User: The target is a secreted protein, or possibly one domain of it: MKRILLCCGLLLGAHQAFAAQTTWSAGSSYKGTVTVPIESGPNVVWKCNGKACSMSGPWGDDLSLDSCQSLVMRVGKISYYKNSAGKMWDSKSPELAACNKVAR

The starting binder is a nanobody: EVQLVESGGGLVQAGGSLRLFCAASGFTFSNYVDSWLRQAPGKRREWVALIYRSGSTKYADSVKDRFTISRDNAKNTVSLQMNSLKPEDTAIYFCARFKVVGGPDVDPSVSYWGQGTQVTVSS

Here is the predicted structure of the unmutated complex.
Amino acid sequence: MKRILLCCGLLLGAHQAFAAQTTWSAGSSYKGTVTVPIESGPNVVWKCNGKACSMSGPWGDDLSLDSCQSLVMRVGKISYYKNSAGKMWDSKSPELAACNKVAR
Amino acid sequence: EVQLVESGGGLVQAGGSLRLFCAASGFTFSNYVDSWLRQAPGKRREWVALIYRSGSTKYADSVKDRFTISRDNAKNTVSLQMNSLKPEDTAIYFCARFKVVGGPDVDPSVSYWGQGTQVTVSS
Repeated sequence: MKRILLCCGLLLGAHQAFAAQTTWSAGSSYKGTVTVPIESGPNVVWKCNGKACSMSGPWGDDLSLDSCQSLVMRVGKISYYKNSAGKMWDSKSPELAACNKVAR
Repeated sequence: EVQLVESGGGLVQAGGSLRLFCAASGFTFSNYVDSWLRQAPGKRREWVALIYRSGSTKYADSVKDRFTISRDNAKNTVSLQMNSLKPEDTAIYFCARFKVVGGPDVDPSVSYWGQGTQVTVSS
């Protein structure tokens, strides 16, 4: 049994990679579950409740144009794109505008 | 308790080979995708290879035809054979399991990860 020992090993980037879950969210009026492909990976499920779409996973702490674009192609334009690590693209961000260019 | 443990990383010359292993224990899920991901310094974590319970596989284009993922269900182990290694393959490699929610689709919020194993490919 080594749950904490994974942590002790340490402490150095490997521990963070093991443990980290980050939630991405986007402002959207879409309601329902939507499946979004990842390059070279499986399709991942986003859950949309009519106010926001969200997905949680251990993908680090960054925002990705490709991931944002894959989402908006399925749910339409979004009013923001952010994650629980504190990174955000809002209406003033050129990155959000670039993401929304491919929105359905 | 769920546990994934990677081994087999190390330093290798370009053109060489390594085989990574991932031993899993304590799992109660009956339907999941086994996978390898990697993260180089300063880069996003990326999928490398995955294998479904059915045995179907998928690879990143950058490793296709050079890497092979395999699974021994009896030993509950997953491995990654890495051939023709390039300096660009230098990264921490993680094994991970993700809950399947339908067909090829996963819910990444239900996932289990090893600590990672360093692979360094020198030129």

How does it sit on the target?

Model: All structures and outcomes here are computed predictions rather than measurements. Numbering runs sequentially along each chain, with no antibody scheme.

The binder's CDR3 loop lies along target strands: V106 forms backbone hydrogen bonds with target N43 and V45, and S109 with target S56. Binder F98, P108 and framework W47 gather around target W59, while L50 and K58 in CDR2 meet target G41.

User: Does the binder edit S109N favour or disfavour binding?

Model: It disfavours predicted binding, so the starting design remains the incumbent, the best so far. Serine rests against target S56 as well as pairing with its backbone. Asparagine could in principle keep that pairing, so its extra bulk may be responsible, but the variant cannot be placed reliably.

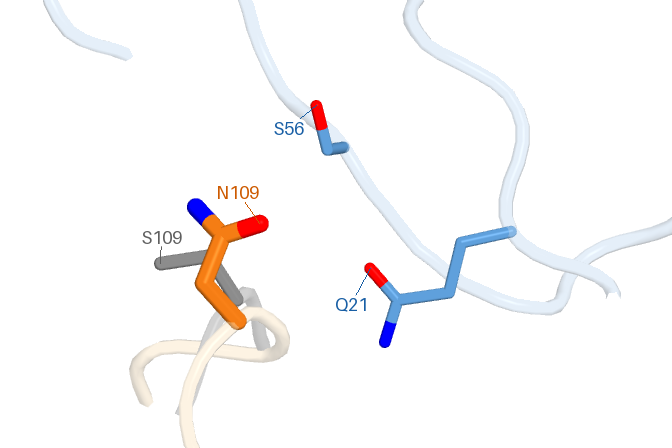
S109N beside target Q21 and S56, with the old side chain gray, the new one orange and target residues blue. Only one of the repeated predictions is pictured each time, with dashes for its possible hydrogen bonds; some don't hold up in repeat predictions, and the text doesn't count them.

User: Is binding up, down or flat after P108T?

Model: Down, by prediction, and the incumbent stays. Proline nestles against target V44, M55 and W59, whereas the threonine variant has no dependable position. Trading a rigid, nonpolar ring for a side chain with a hydroxyl may loosen the loop and suit this hydrophobic patch less well.

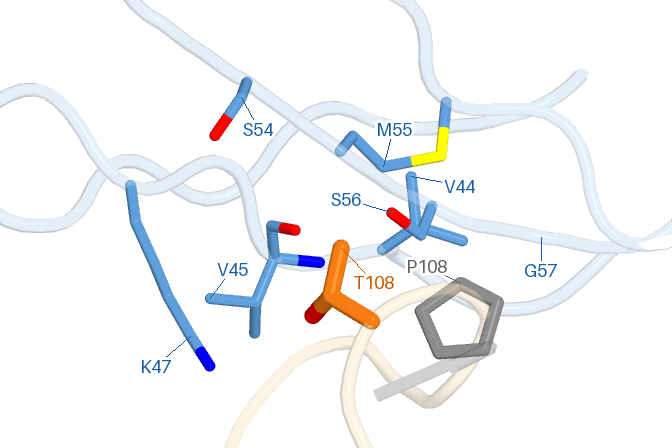
P108T overlaid on the earlier pose, near target V44, M55 and S56.

User: Does V106T improve binding over the incumbent?

Model: No, modelled binding declines, and valine stays. Besides its backbone bonds, valine touches target P42. Threonine has nearly the same shape, which suggests that polarity is unwelcome here, though its own contacts are uncertain.

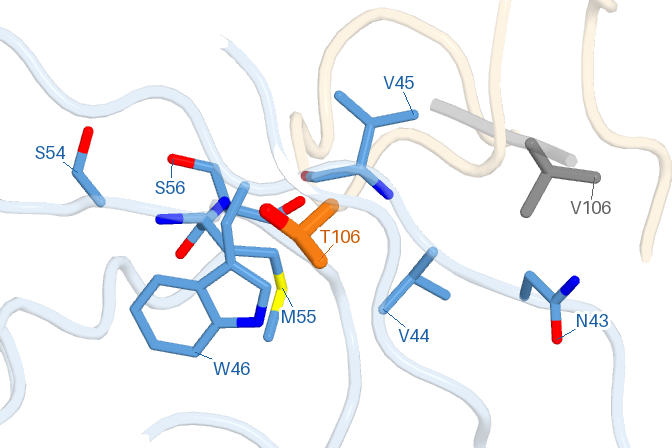
V106T superimposed on the earlier pose, alongside target N43, V44 and V45.

User: How does the D105Y variant bind compared with the incumbent?

Model: It is expected to bind more weakly and is dropped. Aspartate lies against target T35 and N43 and hydrogen-bonds to both. A large aromatic ring may disrupt that compact polar arrangement, but no trustworthy pose emerges to show it.

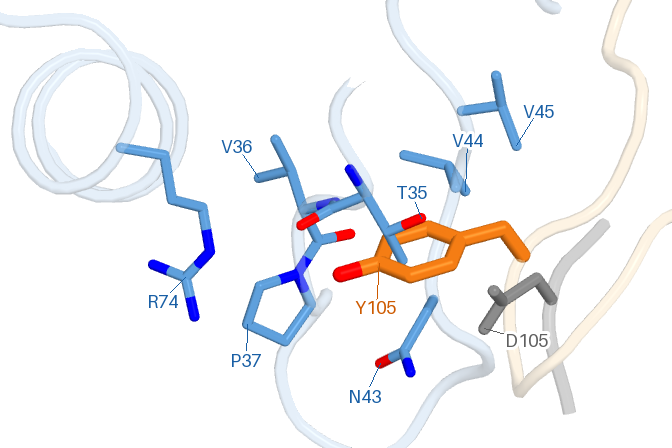
D105Y laid over the earlier pose, with target T35, N43 and V45.

User: True or false: the F98V variant and the incumbent bind about equally.

Model: False; the variant is predicted to bind worse, so phenylalanine stays. Its ring lies against target P58 and W59. The variant's placement is unclear, but valine is probably too short to reach those rings, despite being hydrophobic too.

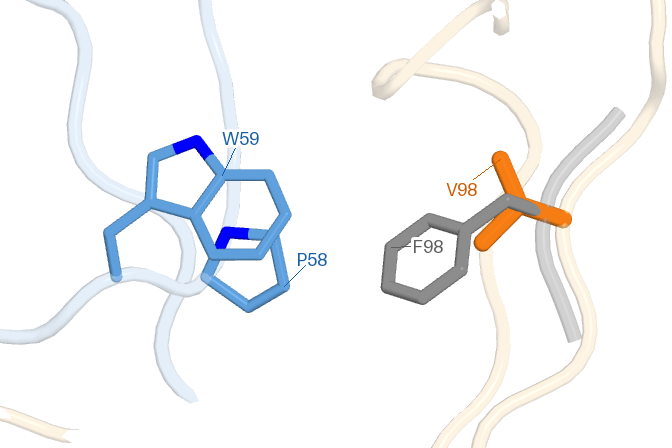
F98V on the earlier pose, facing target P58 and W59.

User: Rate K58S as positive, negative or null for affinity.

Model: Most likely negative for predicted affinity, and the incumbent holds. Binder K58 donates a hydrogen bond to the backbone of target G41. The much shorter serine probably cannot span that gap, although where this variant sits is unresolved.

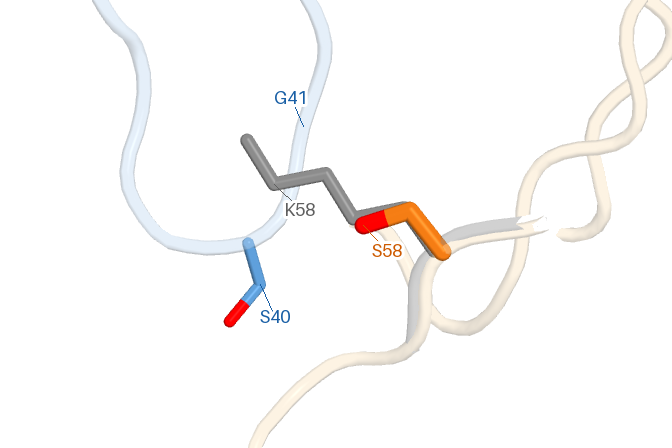
K58S overlaid on the earlier pose, near target S40 and G41.

User: Is P108H favourable or unfavourable for binding?

Model: Unfavourable in the prediction, so proline is kept. Its fit against target V44, M55 and W59 gives way to an uncertain arrangement. Histidine and threonine differ in shape, but both add polarity and release proline's backbone constraint, either of which could be costly.

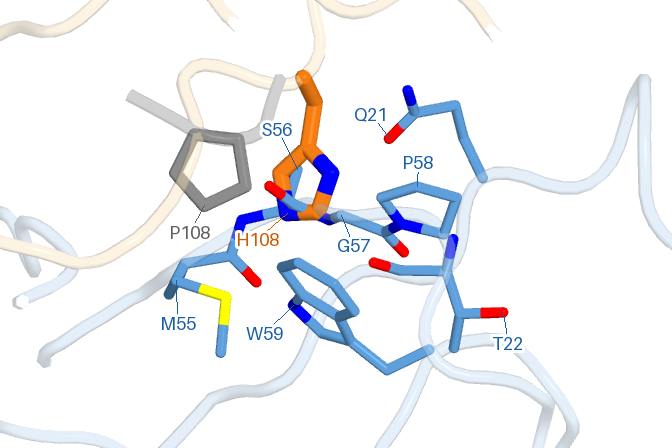
P108H superimposed on the earlier pose, by target M55, S56 and W59.

User: Up, down or flat: binding after P104E?

Model: Up, as computed, and the P104E variant becomes the incumbent. Proline and glutamate alike only graze target P42 and N43. Elsewhere, binder Q115 gains contact with target H15, and binder D105 stops packing against target N43. These contacts do not explain the gain; removing proline may let the loop settle differently.

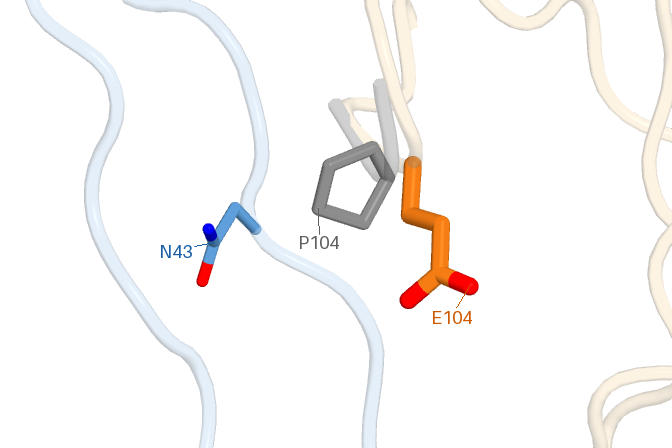
P104E next to target N43.

User: Does adding D105L improve on that incumbent?

Model: No, predicted binding declines sharply, and the edit is set aside. Aspartate touches target T35 and hydrogen-bonds to target N43. Leucine spreads over target T35, N43, V44 and V45, but the binder shifts and its Q115 leaves target H15. The lost hydrogen bond and the movement may outweigh the added packing in this sequence.

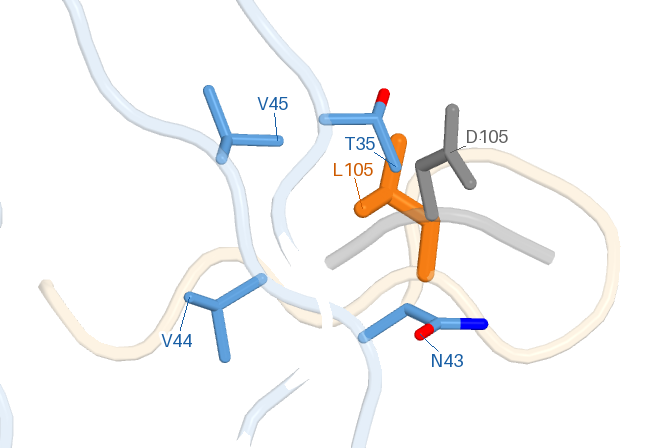
D105L among target T35, N43, V44 and V45.

User: Describe how a variant with both S30T and S111N binds relative to the incumbent.

Model: It is modelled to bind more tightly, so both edits join P104E in the incumbent. Binder position 30, in CDR1, has no lasting target contact either way. At 111, serine merely brushes target Q21, while asparagine rests on target P58. Binder W47 also reaches target S40 and binder S109 gains a backbone hydrogen bond to target Q21, though binder Q115 loses target H15. Location makes S111N the likelier contributor, but neither edit is tested alone.

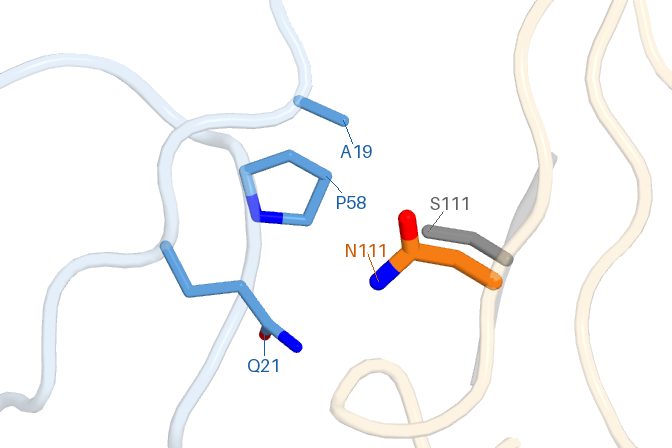
S111N with target A19, Q21 and P58.

User: Claim: making D105L in this incumbent leaves binding about equal. True or false?

Model: False; the variant is predicted to bind better and becomes the incumbent. Aspartate here touches and hydrogen-bonds to target T35, whereas leucine lies on target V44 and V45, a natural hydrophobic match. Binder W47 gains a hydrogen bond to target I38's backbone, binder V106 reaches target W59, and the backbone of binder P108 bonds to target Q21. In exchange, binder K58 and F98 lose packing on target G41 and P58 respectively, and V106 loses its backbone bond to target V45.

The same edit fares far worse without S30T and S111N. With them, aspartate already lacks its bond to target N43, so it may be cheaper to replace.

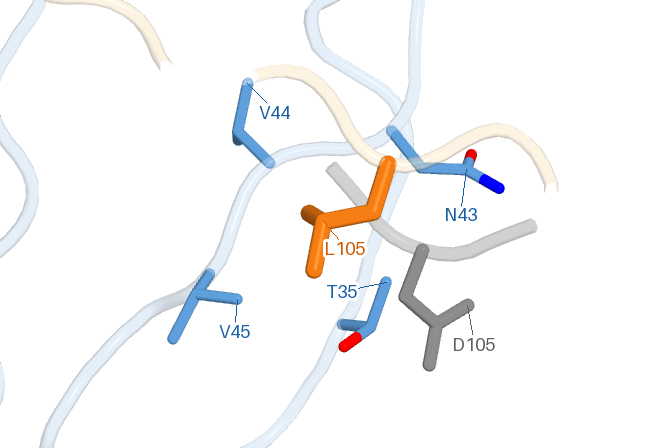
D105L beside target T35, N43, V44 and V45.

User: Are L105P and V106I together positive, negative or null for affinity?

Model: Most likely strongly negative for computed affinity, and neither is kept. Binder L105 covers target V44 and V45, while binder V106 touches target P42 and W59 and pairs with target N43's backbone. The variant finds no convincing placement. Proline could distort that pairing, or isoleucine could crowd the site; the trial cannot separate them.

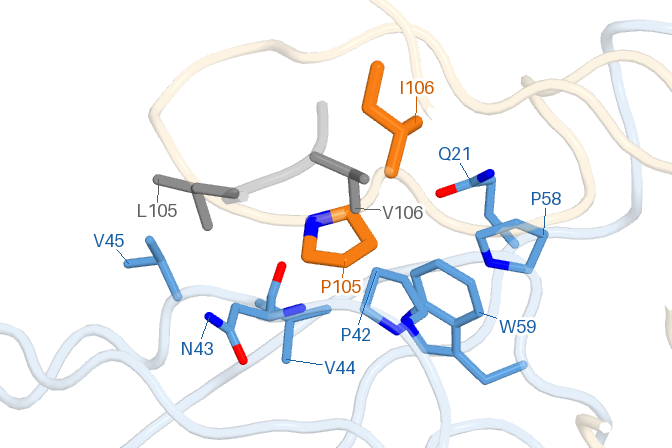
L105P and V106I laid over the earlier pose, with target P42, N43, V44, V45 and W59.

User: Does N111D favour or disfavour binding?

Model: It heavily disfavours modelled binding, so asparagine stays. Its contact is with target P58, while the aspartate variant cannot be positioned with confidence. The side chains are similar in size, pointing to the new negative charge or the lost hydrogen-bond donor as a possible cause.

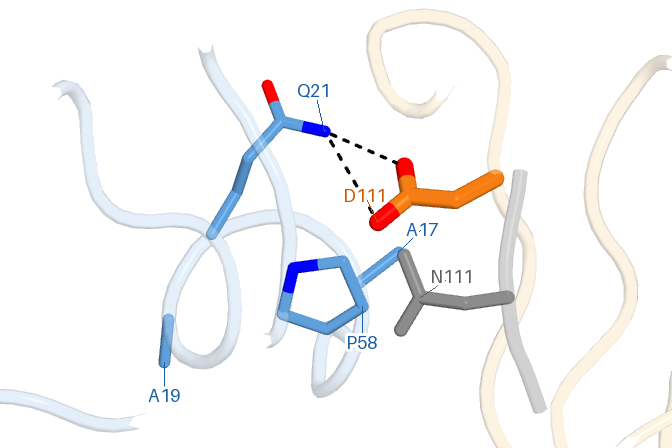
N111D near target A19, Q21 and P58.

User: After Y52V, is binding up, down or flat?

Model: Far down, by prediction, leaving the incumbent in place. This CDR2 tyrosine only skims target P42 and N43, and the variant's contacts are unknown. Such light contact does not explain so large a loss; the ring may support the binder's own loops.

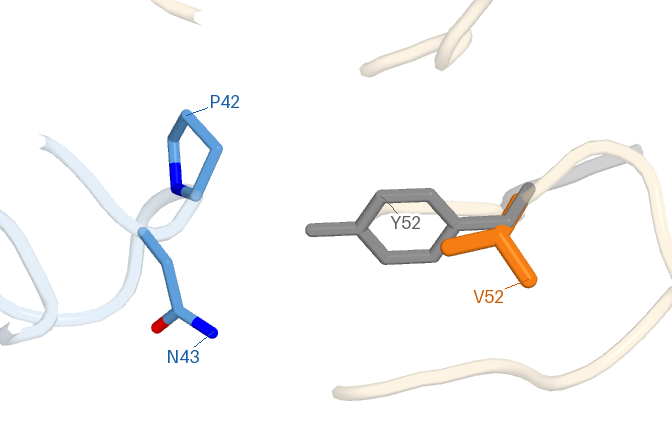
Y52V overlaid on the earlier pose, by target P42 and N43.

User: Does the P108V version bind better than the incumbent?

Model: No, expected binding falls steeply, and proline remains. It now rests on target S56 and W59, with a backbone hydrogen bond to target Q21. Valine meets target V44, M55 and W59 in a shifted pose. Binder L37, L105 and V106 gain contacts, but binder W47 leaves target I38 and V106 leaves target W59. Since a nonpolar replacement also loses, proline's shape and rigidity are the likeliest common explanation.

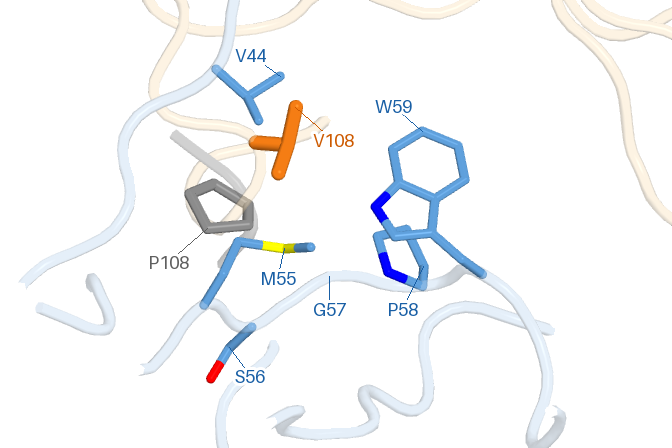
P108V against target V44, M55, S56 and W59.

User: How does a variant carrying L50F and Y112I compare with the incumbent?

Model: It is predicted to bind much more weakly, and both edits are dropped. Binder L50 covers target G41 and P42, but phenylalanine retains only P42. Binder position 112 makes no consistent target contact before or after. The pose moves: CDR3 picks up contacts, while binder W47 loses target I38 and binder K58 loses target S40. The larger ring may pry that region apart, although an indirect effect of Y112I is possible.

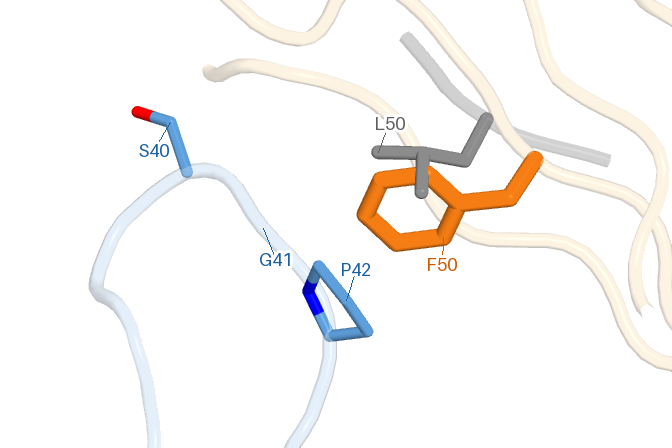
L50F facing target S40, G41 and P42.

User: True or false: the V106K variant binds about as well as the incumbent.

Model: False; its computed binding is far worse, so valine stays. Valine sits against target P42 and W59 while its backbone bonds to target N43. The lysine variant has no reliable pose. As with threonine, polarity seems ill suited to these rings, and burying a long, charged side chain would be especially costly.

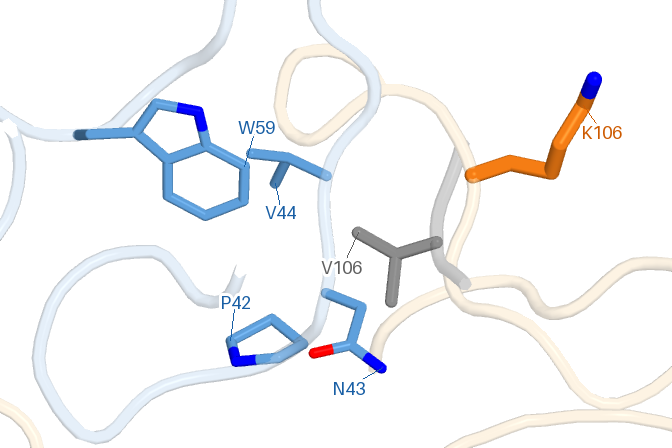
V106K superimposed on the earlier pose, near target P42, N43 and W59.

User: Which design is best overall, and what does this target want from a binder?

Model: The best design carries S30T, P104E, D105L and S111N: EVQLVESGGGLVQAGGSLRLFCAASGFTFTNYVDSWLRQAPGKRREWVALIYRSGSTKYADSVKDRFTISRDNAKNTVSLQMNSLKPEDTAIYFCARFKVVGGELVDPSVNYWGQGTQVTVSS

It is predicted to bind far better than the start, with moderate confidence in its interface.

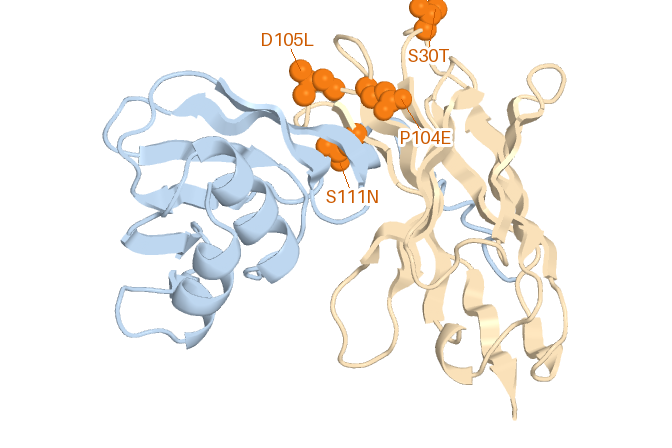
The whole final complex, with the target pale blue, the binder pale orange and side chains that differ from the start as orange spheres.

The predictions favour a CDR3 that pairs its backbone with target N43, through E104 and V106, amid nonpolar packing. That means a compact hydrophobic residue at binder 106 against target P42 and W59, with proline at 108 and an aromatic ring at 98 also meeting W59. Neutral N111 suits target P58, and L105 suits target V44 and V45, though it helps only with S30T and S111N present.

Outside CDR3, they favour keeping binder L50 on target G41 and P42, the long K58 reaching G41's backbone, and aromatic Y52. Framework W47 packs broadly, binder R45 bonds to target P58's backbone, and binder R44 forms a salt bridge with target E39, but no trial tests those three.

The predictions argue against polarity at binder 106, negative charge at 111, replacing P108, enlarging S109, or shortening Y52, K58 or F98. They also caution against trusting new contacts that come with a shifted pose, and against judging an edit apart from the sequence around it.